Nanobody substitutions against a eukaryotic thioredoxin domain-containing protein

The target is a thioredoxin domain-containing protein with this sequence: MGGCVGKVLLLFDQSRRDEEEKLDYKGGNVHIINSKEIWDQKIAEANRDGKTVVANFSASWCGPCRVIAPIYAEMSKTYPQLMFLTIDVDDLVDFSSSWDIRATPTFFFLKDGQQVDKLVGANKPELEKKVQAIANNS

The starting nanobody, numbered sequentially along its chain, is: QVQLVESGGGLVQAGGSLRLSCAASGSTGSLGLMGWYRQAPGKQRDFLAVIMRVGGADYADSVKGRFTISRDNAKNTAYLQMNSLKVEDTAVYYCAANTKSRPSDVYWGQGTQVTVSS

Folding the sequences together gives this model.
Amino acid sequence: MGGCVGKVLLLFDQSRRDEEEKLDYKGGNVHIINSKEIWDQKIAEANRDGKTVVANFSASWCGPCRVIAPIYAEMSKTYPQLMFLTIDVDDLVDFSSSWDIRATPTFFFLKDGQQVDKLVGANKPELEKKVQAIANNS
Amino acid sequence: QVQLVESGGGLVQAGGSLRLSCAASGSTGSLGLMGWYRQAPGKQRDFLAVIMRVGGADYADSVKGRFTISRDNAKNTAYLQMNSLKVEDTAVYYCAANTKSRPSDVYWGQGTQVTVSS
Repeated sequence: MGGCVGKVLLLFDQSRRDEEEKLDYKGGNVHIINSKEIWDQKIAEANRDGKTVVANFSASWCGPCRVIAPIYAEMSKTYPQLMFLTIDVDDLVDFSSSWDIRATPTFFFLKDGQQVDKLVGANKPELEKKVQAIANNS
Repeated sequence: QVQLVESGGGLVQAGGSLRLSCAASGSTGSLGLMGWYRQAPGKQRDFLAVIMRVGGADYADSVKGRFTISRDNAKNTAYLQMNSLKVEDTAVYYCAANTKSRPSDVYWGQGTQVTVSS
């Protein structure tokens, strides 16, 4: 499916709501990763605490990312046994390309330093299902 | 404020190749997506390709496998490599870009003509 063609038009559309619907993680326990050093610290922390990590590679220009952001923030409160991270791919270009990011949002699920699952795209039902499954195993 | 200037258009034989460039200038430190569109006479402007700063790209089905988008972030320039050109590819090709800070503010180039002759 070339499903991004219609979404590309939306990404370039001038909407009066864009500033009102910025990536909003307020009120949750989502950790913003703005450097490789912070990433390494959070991964080490999660490994010590036995927490599975959910890592969201996101972008400010990405409409689906803006839609899923508050949902992601709510999940971080619902599942305090998990560690929720967010990375803006445009702020950490080299780091993000090492993860082979081809679309946003992309979610990685990491346990003990290893990827155990991945979700590409802003599929709320699938994200909830995967988060719930990972939380039940932790 | 971002300005986009396309170059590399021209006349090419069917089956041939052409490489377009789109140079961005101005407040380019916050460039987000860059992309290519085209408009043939009497038709609507068509999406062709888009590329992220991180290098992830997507394409319209009509050009997948023949066209390749790339970018050089240090030069604030995007490229469109067009192979196996067909007469149906004849159009004005436009570069588009947005910024991280205001992704709905889209900048367009003036366009460059590509003509594919049989």

All structures and binding outcomes here are predictions, with no affinity measurements behind them.

The first step, V106W in the binder's CDR3, is predicted to diminish binding. The valine rests against target F12, whereas with tryptophan the calculation cannot place the binder reliably. The large indole may be hard to accommodate here. The starting sequence remains the working design.

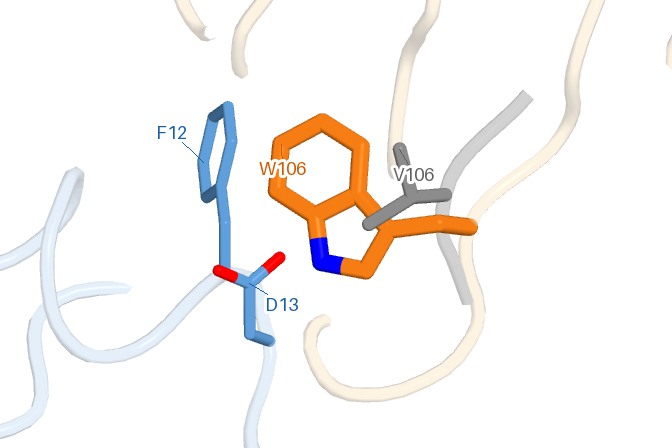
V106W with target F12 and D13, showing the old side chain in gray, the new one in orange and target residues in blue. Each close-up shows one of several predicted models, with close polar atoms joined by dashes; the text goes by what most predictions agree on, which may be fewer bonds.

R53Q, in CDR2, gives a predicted gain. The arginine lies against target D90 and V93 without forming a steady salt bridge. Glutamine keeps the contact with V93 and makes a hydrogen bond to D90, so the shorter, neutral side chain seems better placed to engage the carboxylate. R53Q enters the working design.

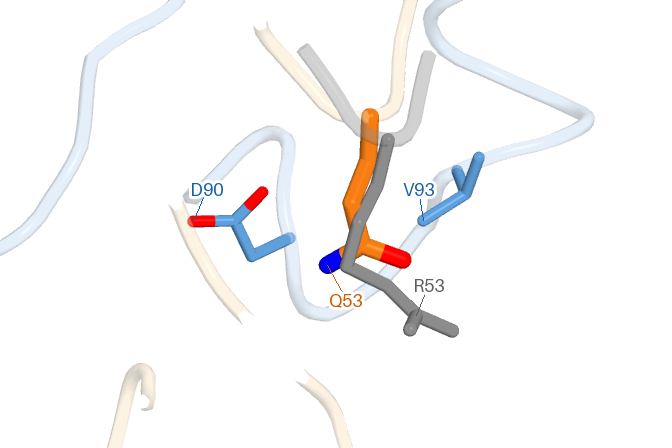
R53Q with target D90 and V93.

With G56Y, also in CDR2, predicted binding is much weaker. The glycine only grazes target I101 and R102, and the tyrosine variant has no dependable bound arrangement. A ring may crowd this target loop, or CDR2 may need a backbone shape that glycine adopts more easily. The glycine stays.

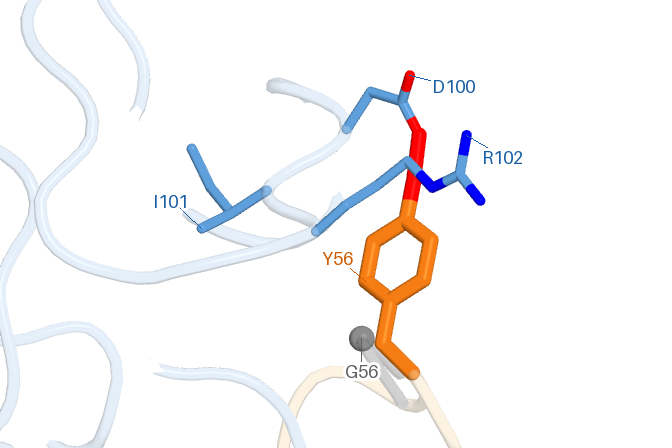
G56Y with target D100, I101 and R102.

D58N, further along CDR2, is disfavored by the calculation and is set aside. Asparagine, similar in shape to aspartate but uncharged, meets the same target residues, V5 and G6. Elsewhere, binder V54 picks up target S97, while binder A96 and V106 leave target F12. The lost charge may matter, although no salt bridge points to a reason.

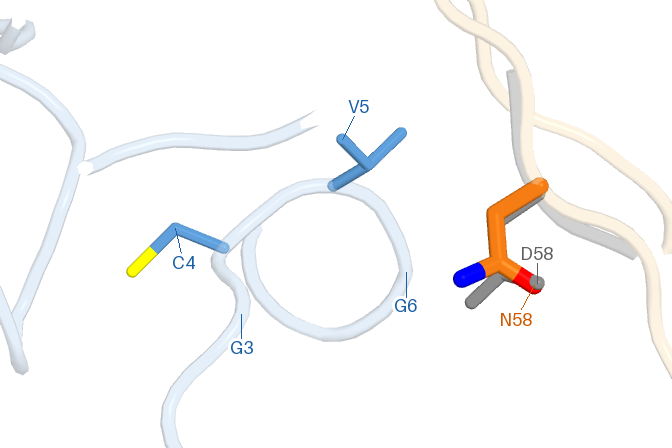
D58N with target G3, C4, V5 and G6.

In CDR1, L33D brings a large predicted loss. The leucine sits against two aromatic target residues, F12 and W61, and with aspartate no convincing complex emerges. Burying a carboxylate against these rings would cost it its water without supplying a charged partner, which probably accounts for the result. Leucine is retained.

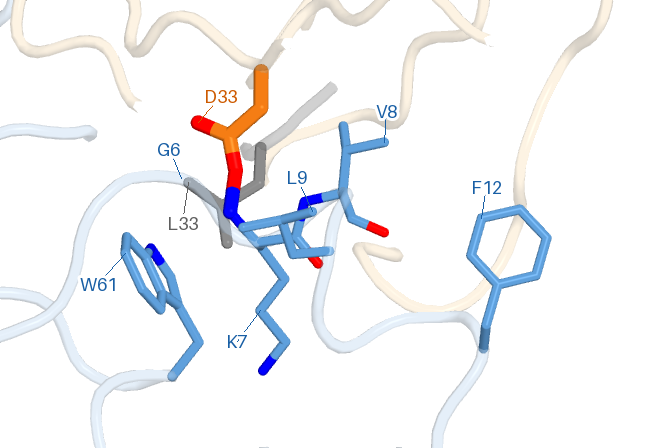
L33D with target G6, K7, V8, L9, F12 and W61.

K100N, in CDR3, is predicted to diminish binding sharply. The lysine forms a salt bridge with target D91, lies along D90 and shares a backbone-mediated hydrogen bond with S60. The asparagine variant cannot be positioned with any certainty. Being shorter and neutral, asparagine presumably offers neither the reach nor the charge that suits this acidic patch, and the working design keeps K100.

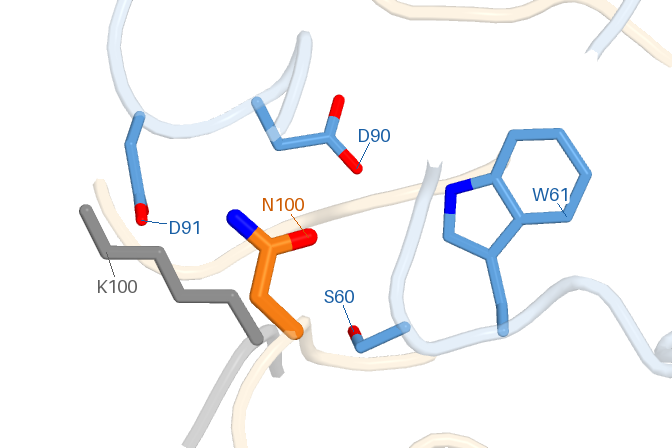
K100N with target S60, W61, D90 and D91.

D58F leads to weaker predicted binding and is dropped. Phenylalanine touches target V5 and G6 just as aspartate does, so its added hydrophobic surface finds no new partner. The contacts do not explain the loss, though this substitution, like D58N, removes the negative charge.

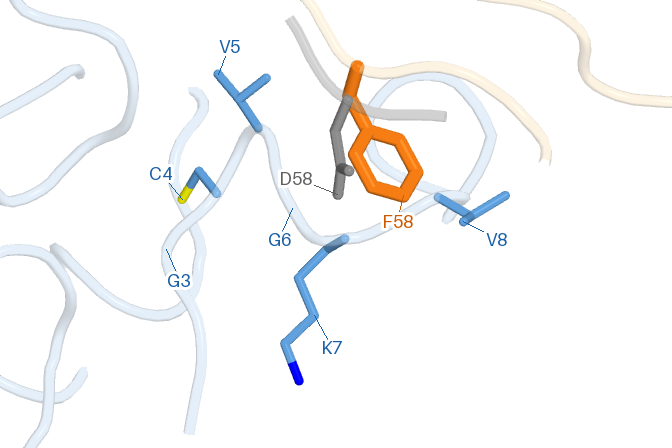
D58F with target G3, C4, V5, G6, K7 and V8.

V54G, in CDR2, is strongly disfavored by the calculation. The valine nestles against target V93 and S96, on a helix, and I101 in the loop that follows. With glycine, the binder's placement becomes uncertain. Removing the side chain probably leaves that space unfilled and may also loosen CDR2, so the substitution is not kept.

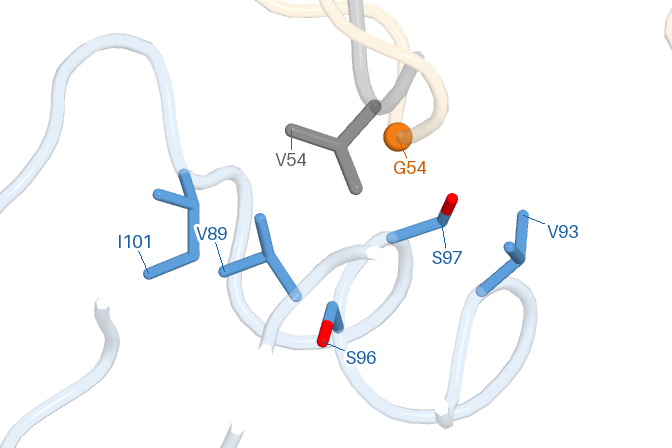
V54G with target V89, V93, S96, S97 and I101.

P103L, in CDR3, leaves predicted binding essentially unchanged. Proline contacts target S60 and W61, while leucine keeps only S60. Elsewhere, binder V50 gains a contact with target V8 and binder D58 loses the one with G6. The proline ring appears dispensable, but leucine offers no advantage and is not adopted.

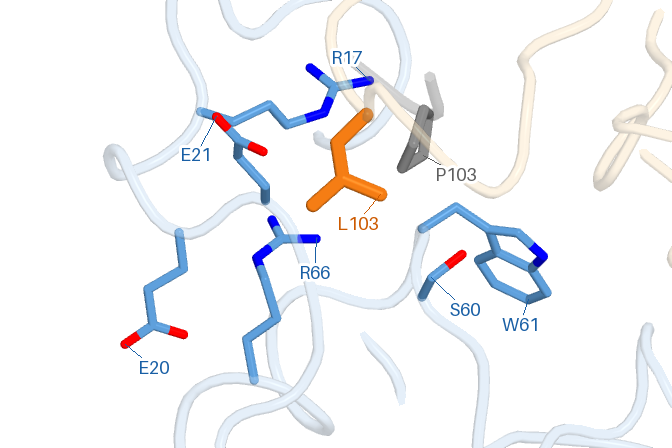
P103L with target R17, E20, E21, S60, W61 and R66.

For D58I, the calculation gives a large predicted loss. Where aspartate lies against target V5 and G6, isoleucine leaves the complex without a well-defined arrangement. It removes the charge and also branches at the beta carbon, putting bulk next to the backbone, which may be why it fares worse than asparagine or phenylalanine. D58 stays in place.

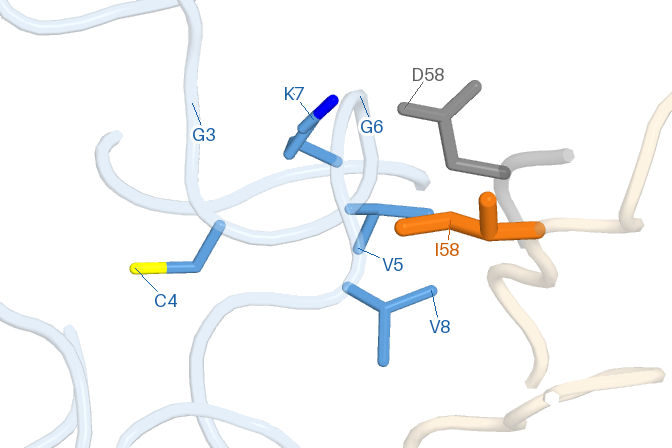
D58I with target G3, C4, V5, G6, K7 and V8.

R102E, in the binder's CDR3, is neutral for predicted binding. Neither the arginine nor the glutamate makes a lasting contact with the target, which is consistent with a full charge reversal having so little effect. The working design keeps its arginine.

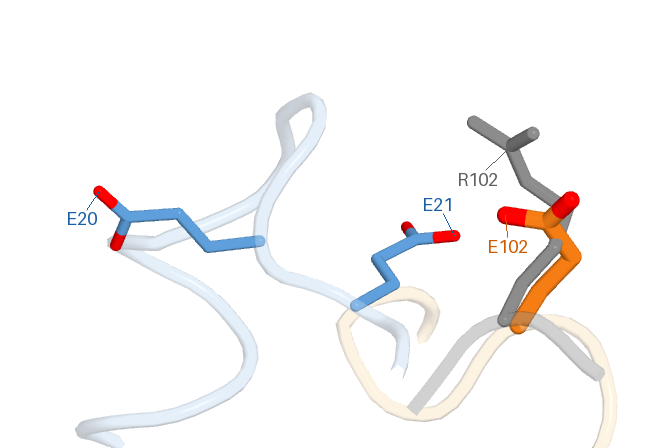
Binder R102E with target E20 and E21.

D58T makes predicted binding much weaker and is discarded. Threonine holds on to target V5 but not G6, and binder V54 loses touch with target I101. Threonine is polar and isoleucine is not, yet both are beta-branched and both fare very poorly. Taken together, the substitutions at 58 suggest that losing aspartate is costly and that branching near the backbone adds to the cost.

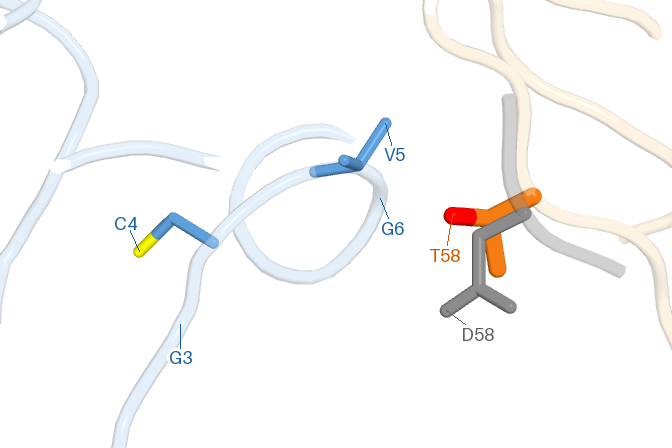
D58T with target G3, C4, V5 and G6.

L33I results in a predicted loss. Isoleucine still meets target W61 but exchanges F12 for L9, and the backbone hydrogen bond between binder K100 and target S60 disappears. The penalty is milder than with aspartate, suggesting that hydrophobic character matters most here and that shape matters too. The working design continues with leucine.

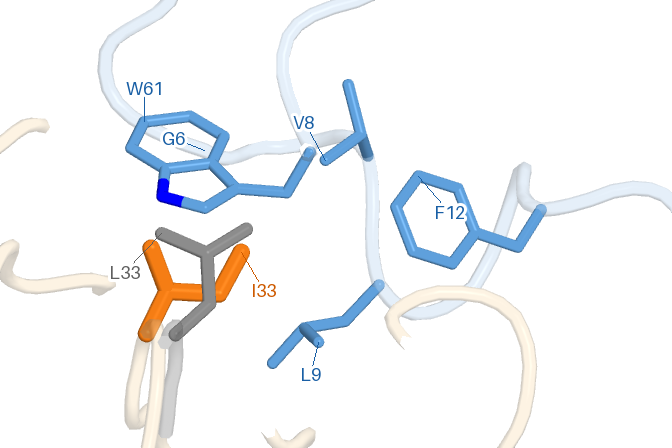
L33I with target G6, V8, L9, F12 and W61.

A57P, in CDR2, is heavily disfavored by the calculation. Alanine only brushes target R102, yet the proline variant yields no trustworthy complex. So light a contact hardly explains the size of the loss. More likely, proline's restricted backbone and missing amide hydrogen distort CDR2. Alanine remains.

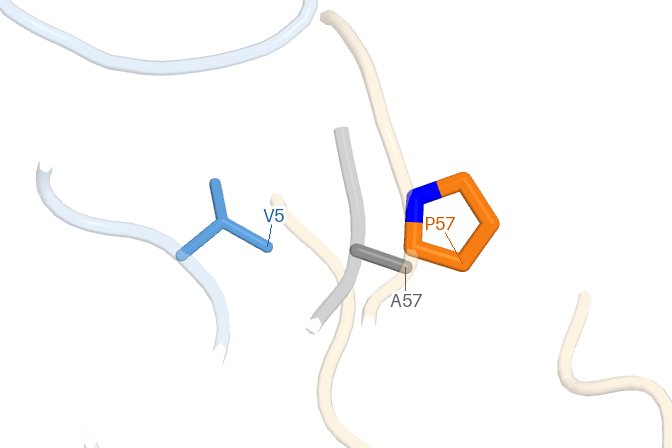
A57P with target V5.

V54T is predicted to boost binding greatly. Valine makes packing contacts with target V93, S96 and I101. Threonine keeps S96, gives up V93 and forms a hydrogen bond to the backbone of I101. It has nearly the same shape as valine, with a hydroxyl in place of a methyl, so it plausibly fills the space that glycine leaves empty while also satisfying a polar backbone group. The gain comes even though binder D58 loses target G6 and binder A96 and V106 lose target F12. That casts doubt on the same F12 losses as an explanation for D58N. V54T joins R53Q in the working design.

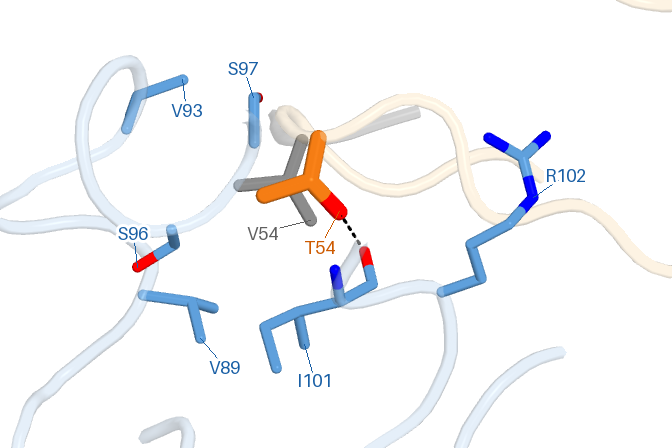
V54T with target V89, V93, S96, S97, I101 and R102.

V106W, now made on the R53Q/V54T background, produces a large predicted loss. Here the valine has no persistent target contact, yet tryptophan again leaves the binding arrangement unresolved. Loss of the F12 contact therefore cannot account for both results, and the bulky ring may instead disturb CDR3 or obstruct the target's approach. Valine is kept.

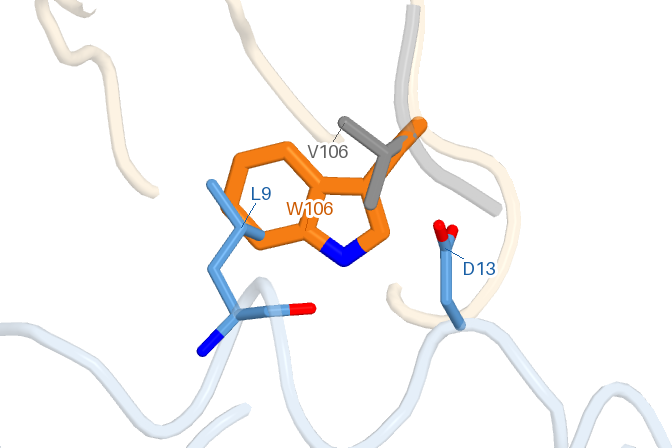
V106W, laid onto the earlier design's pose, with target L9 and D13.

G32V, in CDR1, is favored by the calculation. Glycine scarcely reaches target W61 and D90, while valine settles against both, apparently filling a gap beside the tryptophan. Binder K100 also gains a salt bridge to target D88 and loses its backbone hydrogen bond with S60. Both the added packing and the new charge pairing may contribute, and G32V is carried forward.

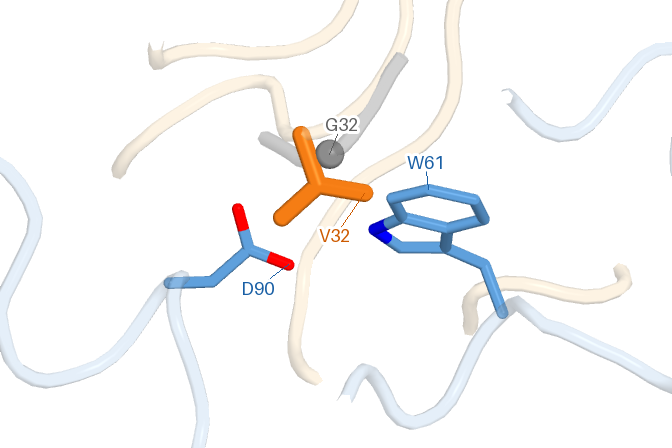
G32V with target W61 and D90.

The best design overall is G32V/R53Q/V54T, with a confidently modelled interface and predicted binding far stronger than at the start. Its sequence is: QVQLVESGGGLVQAGGSLRLSCAASGSTGSLVLMGWYRQAPGKQRDFLAVIMQTGGADYADSVKGRFTISRDNAKNTAYLQMNSLKVEDTAVYYCAANTKSRPSDVYWGQGTQVTVSS

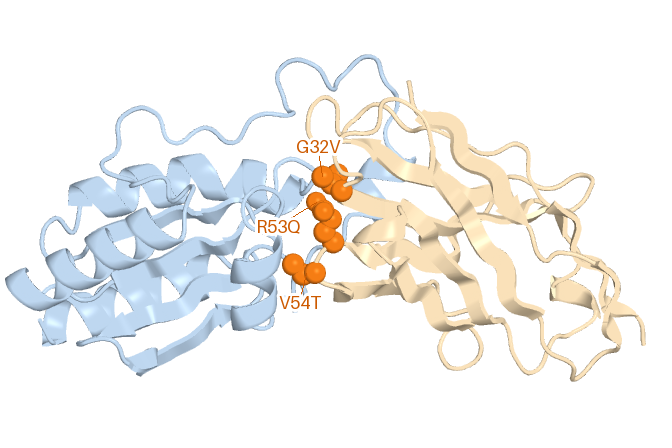
The whole final complex, with the target in pale blue, the binder in pale orange and the side chains that differ from the start as orange spheres.

Against this target, the predictions favor hydrophobic cover for target W61, supplied by binder V32, L33, M52 and P103. A compact valine suits position 32, and leucine does better at 33 than isoleucine or aspartate. For the neighboring acidic patch, they favor a long, positive side chain at binder 100, where lysine pairs with target D88 and D91, and a hydrogen-bonding glutamine at binder 53 for target D90. At binder 54 they favor a small side chain with a hydroxyl: threonine gives the largest predicted gain, resting against target S96 and S97 and bonding to the I101 backbone. Next to it, binder G55 makes a backbone hydrogen bond with target R102.

Contacts with the target's N-terminal stretch look less settled. Target F12 drops out of the final interface, where binder Y37 meets target L10, binder F47 meets K7, and binder V50 and D58 meet V5. Even so, aspartate at 58 is favored over every replacement tried. Binder positions 102 and 103 tolerate the substitutions tested, without predicted benefit. The calculations argue against a negative charge at binder 33, a short neutral residue at 100, glycine at 54, tyrosine at 56, proline at 57, beta-branching at 58 and tryptophan at 106.